The target was a TadE/TadG family type IV pilus assembly protein from Sphingosinicellaceae.

Target sequence: MAKLARSRRGAVAAEFGLVMPLFISMFMGMVEYSFVYFTYGNMQAATRDVTRQLAVNTLMPGQAEAELKRRMPPWASDSVTVSVNQSAPSNPATNVITMTTDLPIAKATPIGFFTKAQTTDISSSVEMKQELPFVEVGA

Starting nanobody, numbered sequentially along the chain: QVQLVESGGGLVQAGGSLRLSCAASGITISNYKLAWYRQDPGKQRALVARIGTTGSTYYDDSVKGRFTISRDNAKNTVHLQMNSLKPEDTAVYYCNADDPAIGEDYWGQGTQVTVSS

Modelled complex:
Amino acid sequence: MAKLARSRRGAVAAEFGLVMPLFISMFMGMVEYSFVYFTYGNMQAATRDVTRQLAVNTLMPGQAEAELKRRMPPWASDSVTVSVNQSAPSNPATNVITMTTDLPIAKATPIGFFTKAQTTDISSSVEMKQELPFVEVGA
Amino acid sequence: QVQLVESGGGLVQAGGSLRLSCAASGITISNYKLAWYRQDPGKQRALVARIGTTGSTYYDDSVKGRFTISRDNAKNTVHLQMNSLKPEDTAVYYCNADDPAIGEDYWGQGTQVTVSS
């Protein structure tokens, strides 16, 4: 009885067939959410970098969207929504610049295996005090 | 008190057009991220279109090229132009205004859009 159980190749193949769909699903989930995490990290860094440029007058508010989209991964860049708010736009000494970026989670990955059915957004918000007045260089 | 009032919904034949409007009161929308969501019975609200304070737009893949979101800060309104409507666009459409700086989030009561085949 024990030796017959050791020679059953059909039992091994059947066991593999039951486990493989679970393994493939776990692998696809790991890959998909690795891309989401990567995209979120890039979005946070891009939001911080663009907000800093606004605060030190190396970037004008009208340029913020284009510069942020340039810093995003290609699968996400067309799908981000950018908002720039200012607490006191006429008073640079007290003005606080808030930049918020939003991206649907399904667009944070090139693979839509699990996130395609999700309605969740990933967001980044950065707030910095304005250090220099906005200046448009040259006409 | 903040109020968002949707209008422009109704019954339309497939291939037709509707223009949804959302009039805001109690807030000035210039600092608000504006969006349209839609909800099928028994499902979560799904984002249809969003427009940021910078004018950046996002559209769900199912409506891209057919729907256009716009904002009119002077009239304190947001619009959704819906062209080439399909029966699968049938849903309750909700207007949303969100201020990202202070976390305020406002919703309208919804307007029914029905597309017949």

All structures, and every reported gain, loss or neutral effect, were computed rather than measured.

With N31I+K33N in place, the binder was predicted to underperform the starting design by a wide margin. In CDR1, Asn31 had made a backbone hydrogen bond to target Asn85, and Lys33 had formed a salt bridge with target Asp102. The mutant could not be placed reliably on the target. Losing the lysine's charge was a plausible cause, but the mutations were not separated.

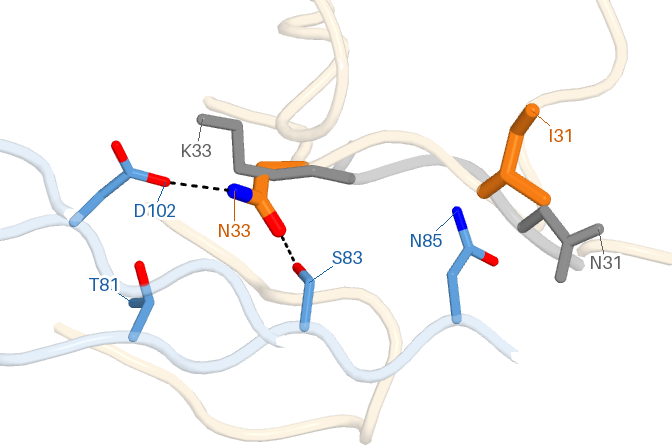
N31I+K33N near target Ser83, Asn85 and Asp102, with old side chains gray, new ones orange and target residues blue. Dashes in these pictures mark polar contacts in a single prediction; the text goes by what most predictions agree on, which may be fewer bonds.

K33N+P100R+A101P, applied to the starting design, yielded a much looser predicted binder. Besides removing the Lys33 salt bridge, it replaced CDR3 residues Pro100 and Ala101, which had rested against target Thr100 and Thr98, respectively. Shifting a proline along the loop could have changed its shape, although no dependable complex emerged to show this.

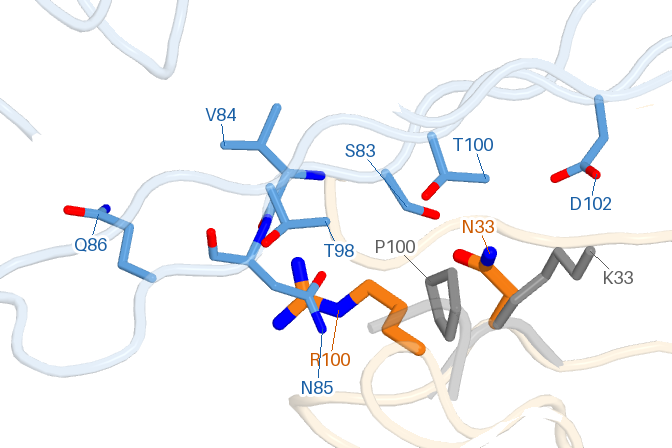
P100R and K33N, overlaid on the earlier pose, near target Ser83, Thr100 and Asp102.

In terms of binding the target, R50K+S56A+Y58F presumably made the binder far inferior to the starting design. In CDR2, Arg50 had paired with target Asp121, Ser56 had hydrogen-bonded to the backbone of target Val82, and Tyr58 had lain against target Ser79, Pro104 and Lys107. The binding mode became uncertain. Though conservative, the mutations together shortened a basic side chain and removed hydroxyl groups, which may have weakened the polar contacts.

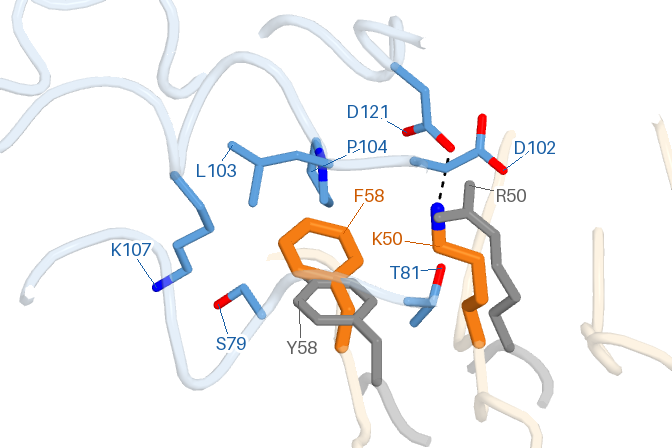
R50K and Y58F near target Thr81, Pro104, Lys107 and Asp121.

For K33N+T54I+P100R, the computed effect on binding was strongly favorable, and this mutant became the running best. Binder Asn33 replaced the lysine's salt bridge with hydrogen bonds to target Ser83 and Asp102, while Arg100 formed salt bridges with target Asp102 and Asp121. In CDR2, Ile54 gave up the threonine's hydrogen bonds to target Glu65 and Val82 and packed against Val82 and Val84, a nonpolar strand surface suited to a branched hydrocarbon.

Elsewhere, binder Ser56 gained a hydrogen bond to Glu65. At target Asn85, binder Thr53 gained a hydrogen bond and Asn31 added packing, while Asp99 lost its hydrogen bond. K33N and P100R had fared poorly alongside A101P, so their effect seemed to depend on context, and no single mutation could be credited.

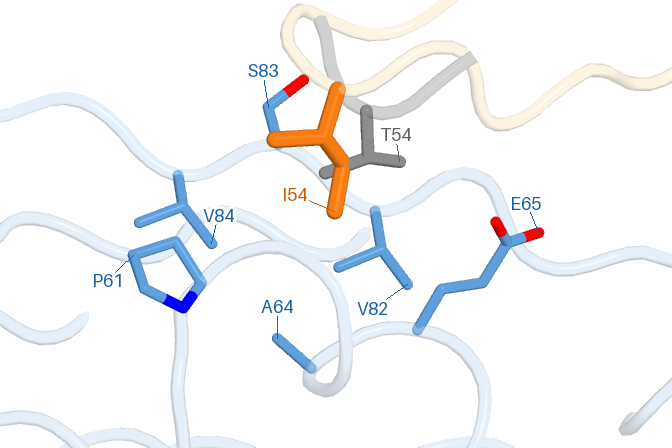
T54I near target Glu65, Val82 and Val84.

The modelled interaction of the S30R+N31I+A101P mutant lost much strength against the running best. Binder Ser30 had only grazed target Asn85, against which Asn31 packed, and Ala101 had lightly touched target Thr98, Thr100 and Ser125. No reliable complex was obtained, and these mostly light contacts did not explain so large a loss.

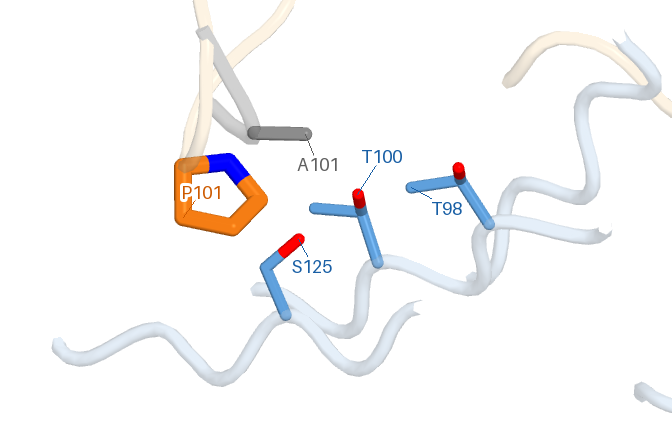
A101P, overlaid on the earlier pose, near target Thr98, Thr100 and Ser125.

With T53K+Y58S in place, the binder was predicted to fall far short of the running best. Binder Thr53 had fitted closely along the target strand, hydrogen-bonding to Ser83, Val84 and Asn85, and Tyr58 had covered target Ser79 and Pro104. The mutant had no well-defined placement. A long, charged lysine probably fitted the strand poorly, and serine could hardly replace an aromatic ring's surface.

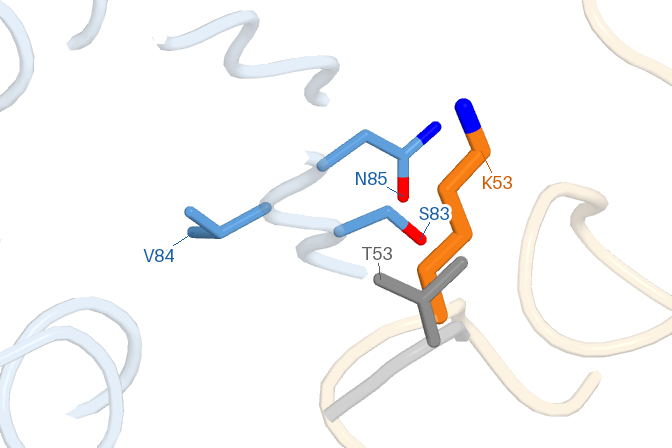
T53K, overlaid on the earlier pose, beside target Ser83, Val84 and Asn85.

S56H+R100Y yielded a far looser predicted binder than the running best. Binder Ser56 had nestled among target Glu65, Thr81 and Val82, and Arg100 had engaged target Asp102 and Asp121. Although the new contacts could not be established, histidine may have crowded the serine's site, and tyrosine offered no positive charge to the aspartates.

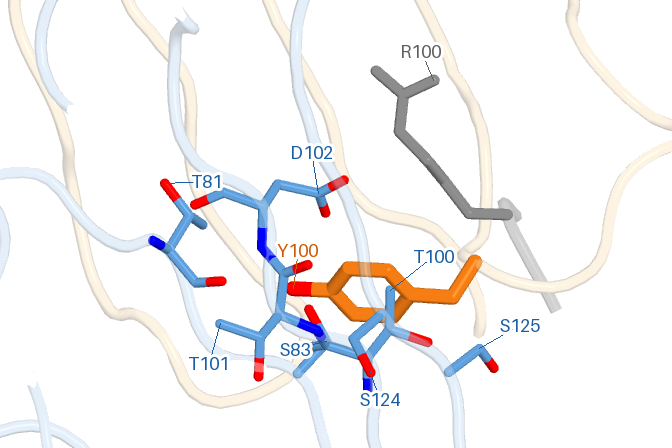
R100Y, overlaid on the earlier pose, near target Ser83, Thr100 and Asp102.

N31I+D98N+A101P presumably left binding on par with the running best, and was not carried forward. Binder Ile31 kept the packing and backbone hydrogen bond at target Asn85, as expected for a bond that needs no particular side chain. Pro101 settled against target Thr98, and CDR3 position 98 made no lasting contact before or after. Since N31I and A101P were tolerated here, S30R became the likelier cause of their earlier joint loss.

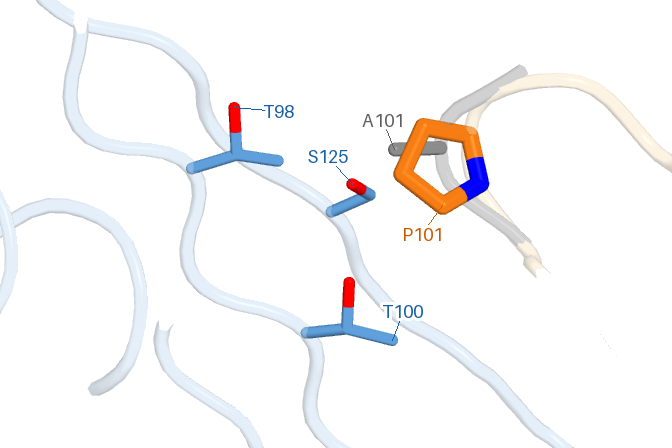
A101P near target Thr98, Thr100 and Ser125.

For S56I+Y58N, the computed effect on binding was strongly unfavorable, and the placement was uncertain. Isoleucine lacked the hydroxyl with which binder Ser56 could bond to target Glu65, and asparagine offered less surface than Tyr58 to target Ser79 and Pro104. Either change could have accounted for the loss.

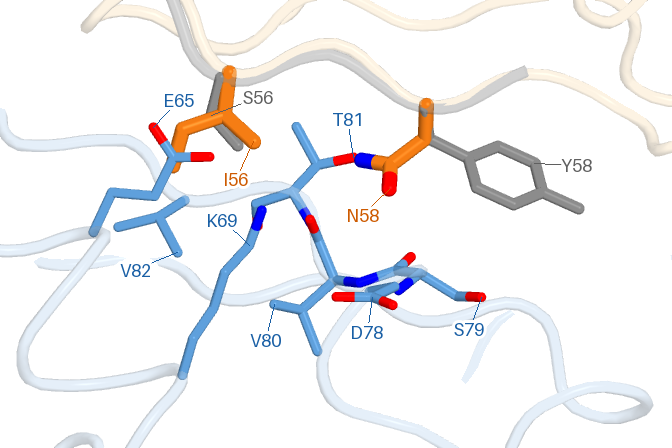
S56I+Y58N, overlaid on the earlier pose, near target Glu65, Ser79 and Val82.

The modelled interaction of the T53F+I54T+Y58H mutant was much weaker than that of the running best. Phenylalanine put a bulky ring where binder Thr53 had hydrogen-bonded along the strand. Position 54 reverted to a residue less hydrophobic against target Val82 and Val84, and histidine shrank the ring beside target Pro104. Without a trustworthy complex, the loss could not be apportioned.

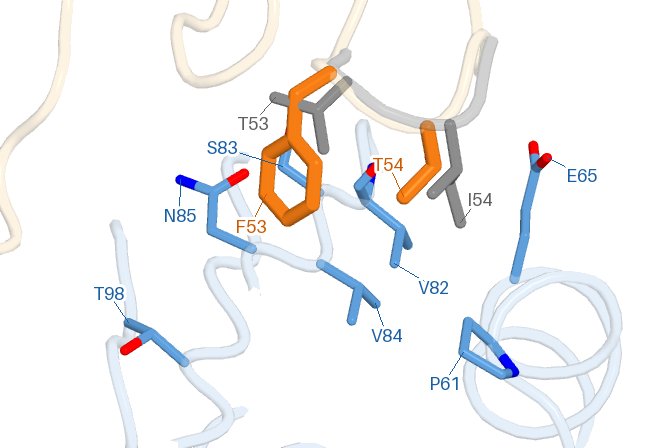
T53F and I54T, overlaid on the earlier pose, along target Val82, Ser83, Val84 and Asn85.

With I54L+T57L+R100Y in place, the binder was predicted to underperform the running best severely. Leucine preserved the hydrophobicity of binder Ile54 but not its shape, and Thr57 had only brushed target Glu65, Val80 and Thr81. The binding mode was unresolved. The shared R100Y made the lost charge a common suspect for this mutant and S56H+R100Y, though it was never tested alone.

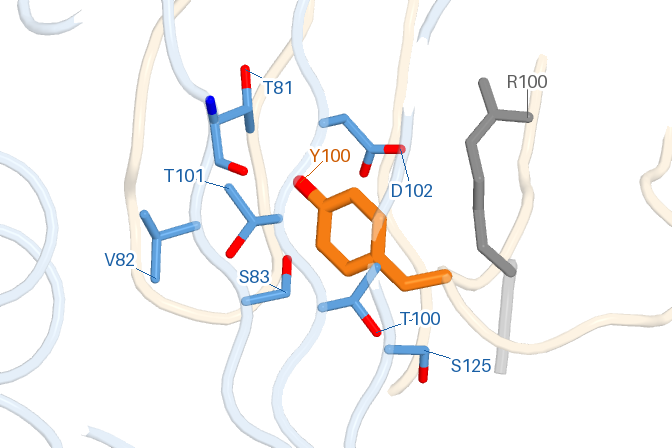
R100Y, overlaid on the earlier pose, near target Thr81, Thr100 and Asp102.

N31I+A101P+I102R yielded a tighter predicted binder and became the running best. Binder Ile31 again retained the contacts with target Asn85, and Pro101 packed against target Thr98, while Arg100 stopped packing against target Thr100. CDR3 position 102 made no persistent contact as either isoleucine or arginine, so the contacts did not explain the gain. The neutral mutant had carried D98N in place of I102R, suggesting that the arginine helped indirectly, perhaps through loop shape or longer-range attraction to the target's aspartates.

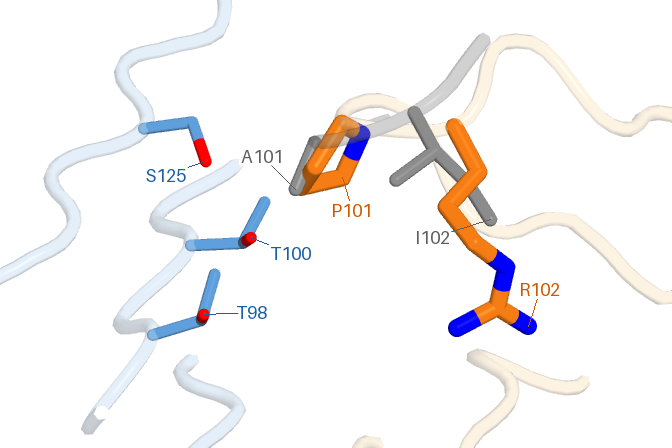
A101P and I102R, shown with target Thr98, Thr100 and Ser125.

In terms of binding, N33L+Y58E presumably made the binder far inferior to the running best. No convincing placement was found. Leucine could not reproduce the side-chain hydrogen bonding of binder Asn33 to target Ser83 and Asp102. Glutamate replaced the Tyr58 ring beside target Pro104 with a negative charge, probably a poor match for a face that already carried acidic residues.

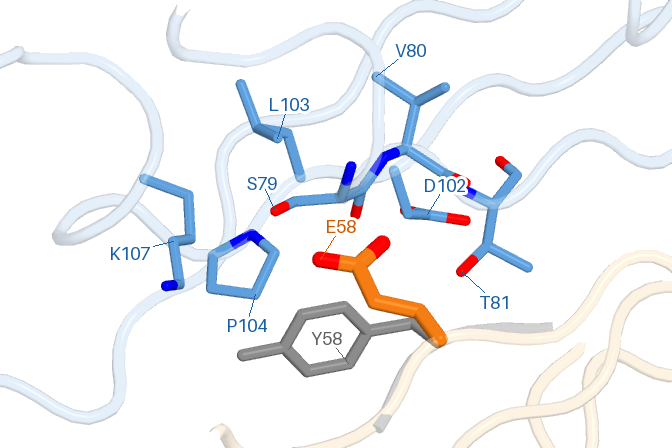
Y58E, overlaid on the earlier pose, near target Ser79, Asp102, Pro104 and Lys107.

For R50K+G52Y+R100H, the computed effect on binding was strongly unfavorable. Binder Arg50 and Arg100 had both paired with target Asp121, and Arg100 also with Asp102. Lysine has less reach than arginine, and histidine is mostly uncharged. Binder Gly52 had skimmed target Thr81, Val82 and Ser83, where a tyrosine might not fit. These explanations remained tentative because the complex was poorly defined.

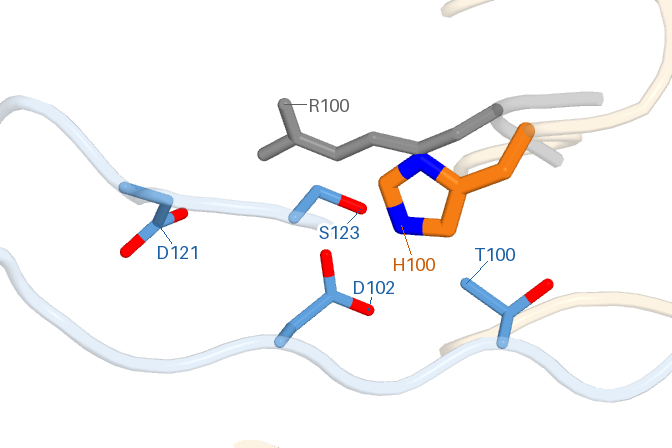
R100H, overlaid on the earlier pose, near target Asp102, Asp121 and Ser123.

The modelled interaction of the R50H+Y58I+R100K mutant lost considerable strength against the running best, and its geometry was uncertain. It replaced both binder arginines facing target Asp121, along with the ring beside target Pro104. Lysine kept the charge at position 100, so either arginine's broader hydrogen-bonding group mattered there or the other mutations caused the loss.

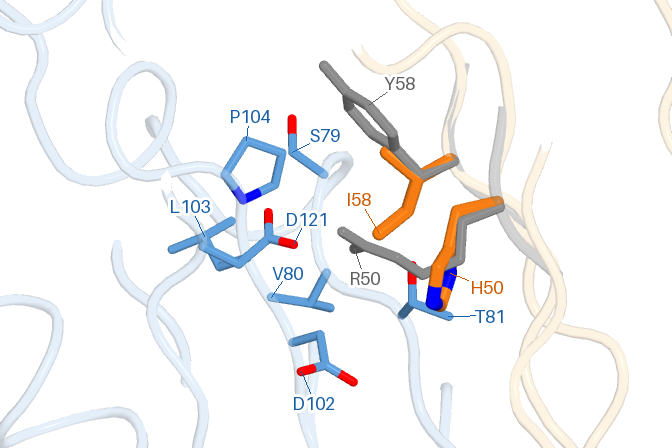
Y58I and R50H, overlaid on the earlier pose, near target Thr81, Pro104 and Asp121.

With D98N+D99N in place, the binder was predicted to outperform the running best, and both mutations were kept. Neither CDR3 aspartate had held a stable target contact. Afterwards, Asn98 still made none, and Asn99 only grazed target Asn85. Elsewhere, binder Arg50 gained a hydrogen bond to target Thr81, and Arg100 gained one to target Ser123, though its salt bridges no longer featured in the modelled interface. Removing negative charge may have eased repulsion from the target's aspartates or let the loop settle differently.

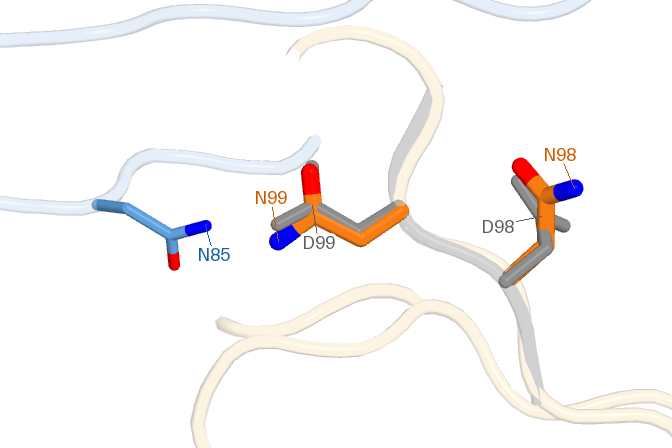
D98N+D99N, shown with target Asn85.

This mutant was the best overall and was predicted to bind far better than the starting design, with a confidently modelled interface. It carried N31I+K33N+T54I+D98N+D99N+P100R+A101P+I102R.

Final sequence: QVQLVESGGGLVQAGGSLRLSCAASGITISIYNLAWYRQDPGKQRALVARIGTIGSTYYDDSVKGRFTISRDNAKNTVHLQMNSLKPEDTAVYYCNANNRPRGEDYWGQGTQVTVSS

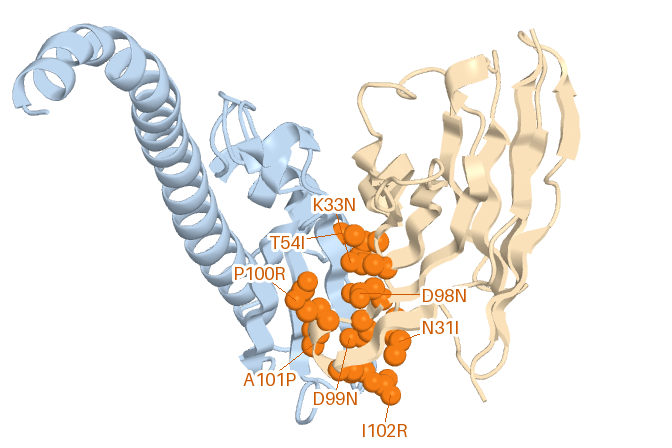
The whole final complex, with the target pale blue, the binder pale orange and side chains that differ from the start as orange spheres.

Overall, the predictions favored a binder fitted closely to the target strand from Thr81 to Asn85. CDR2 carried much of this interface, with small hydroxyl residues at 53 and 56 bonding to the strand and to target Glu65, isoleucine at 54 covering Val82 and Val84, and tyrosine at 58 against Ser79 and Pro104. In CDR1, Asn33 bonded to target Ser83 and Asp102, while position 31 reached Asn85 through its backbone and accepted either asparagine or isoleucine. Framework Asp61 paired with target Lys107, and binder Pro101 packed against target Thr98.

Around target Asp102, Asp121 and Ser123, the predictions favored arginines at binder positions 50 and 100, within a CDR3 that had shed negative charge and gained Arg102. They disfavored mutants with larger residues at 52, 53 or 56, arginine at 30, leucine at 33, or any tested replacement of Arg50, Tyr58 or Arg100. Because every mutant combined several mutations, these preferences applied more firmly to the combinations than to any single position.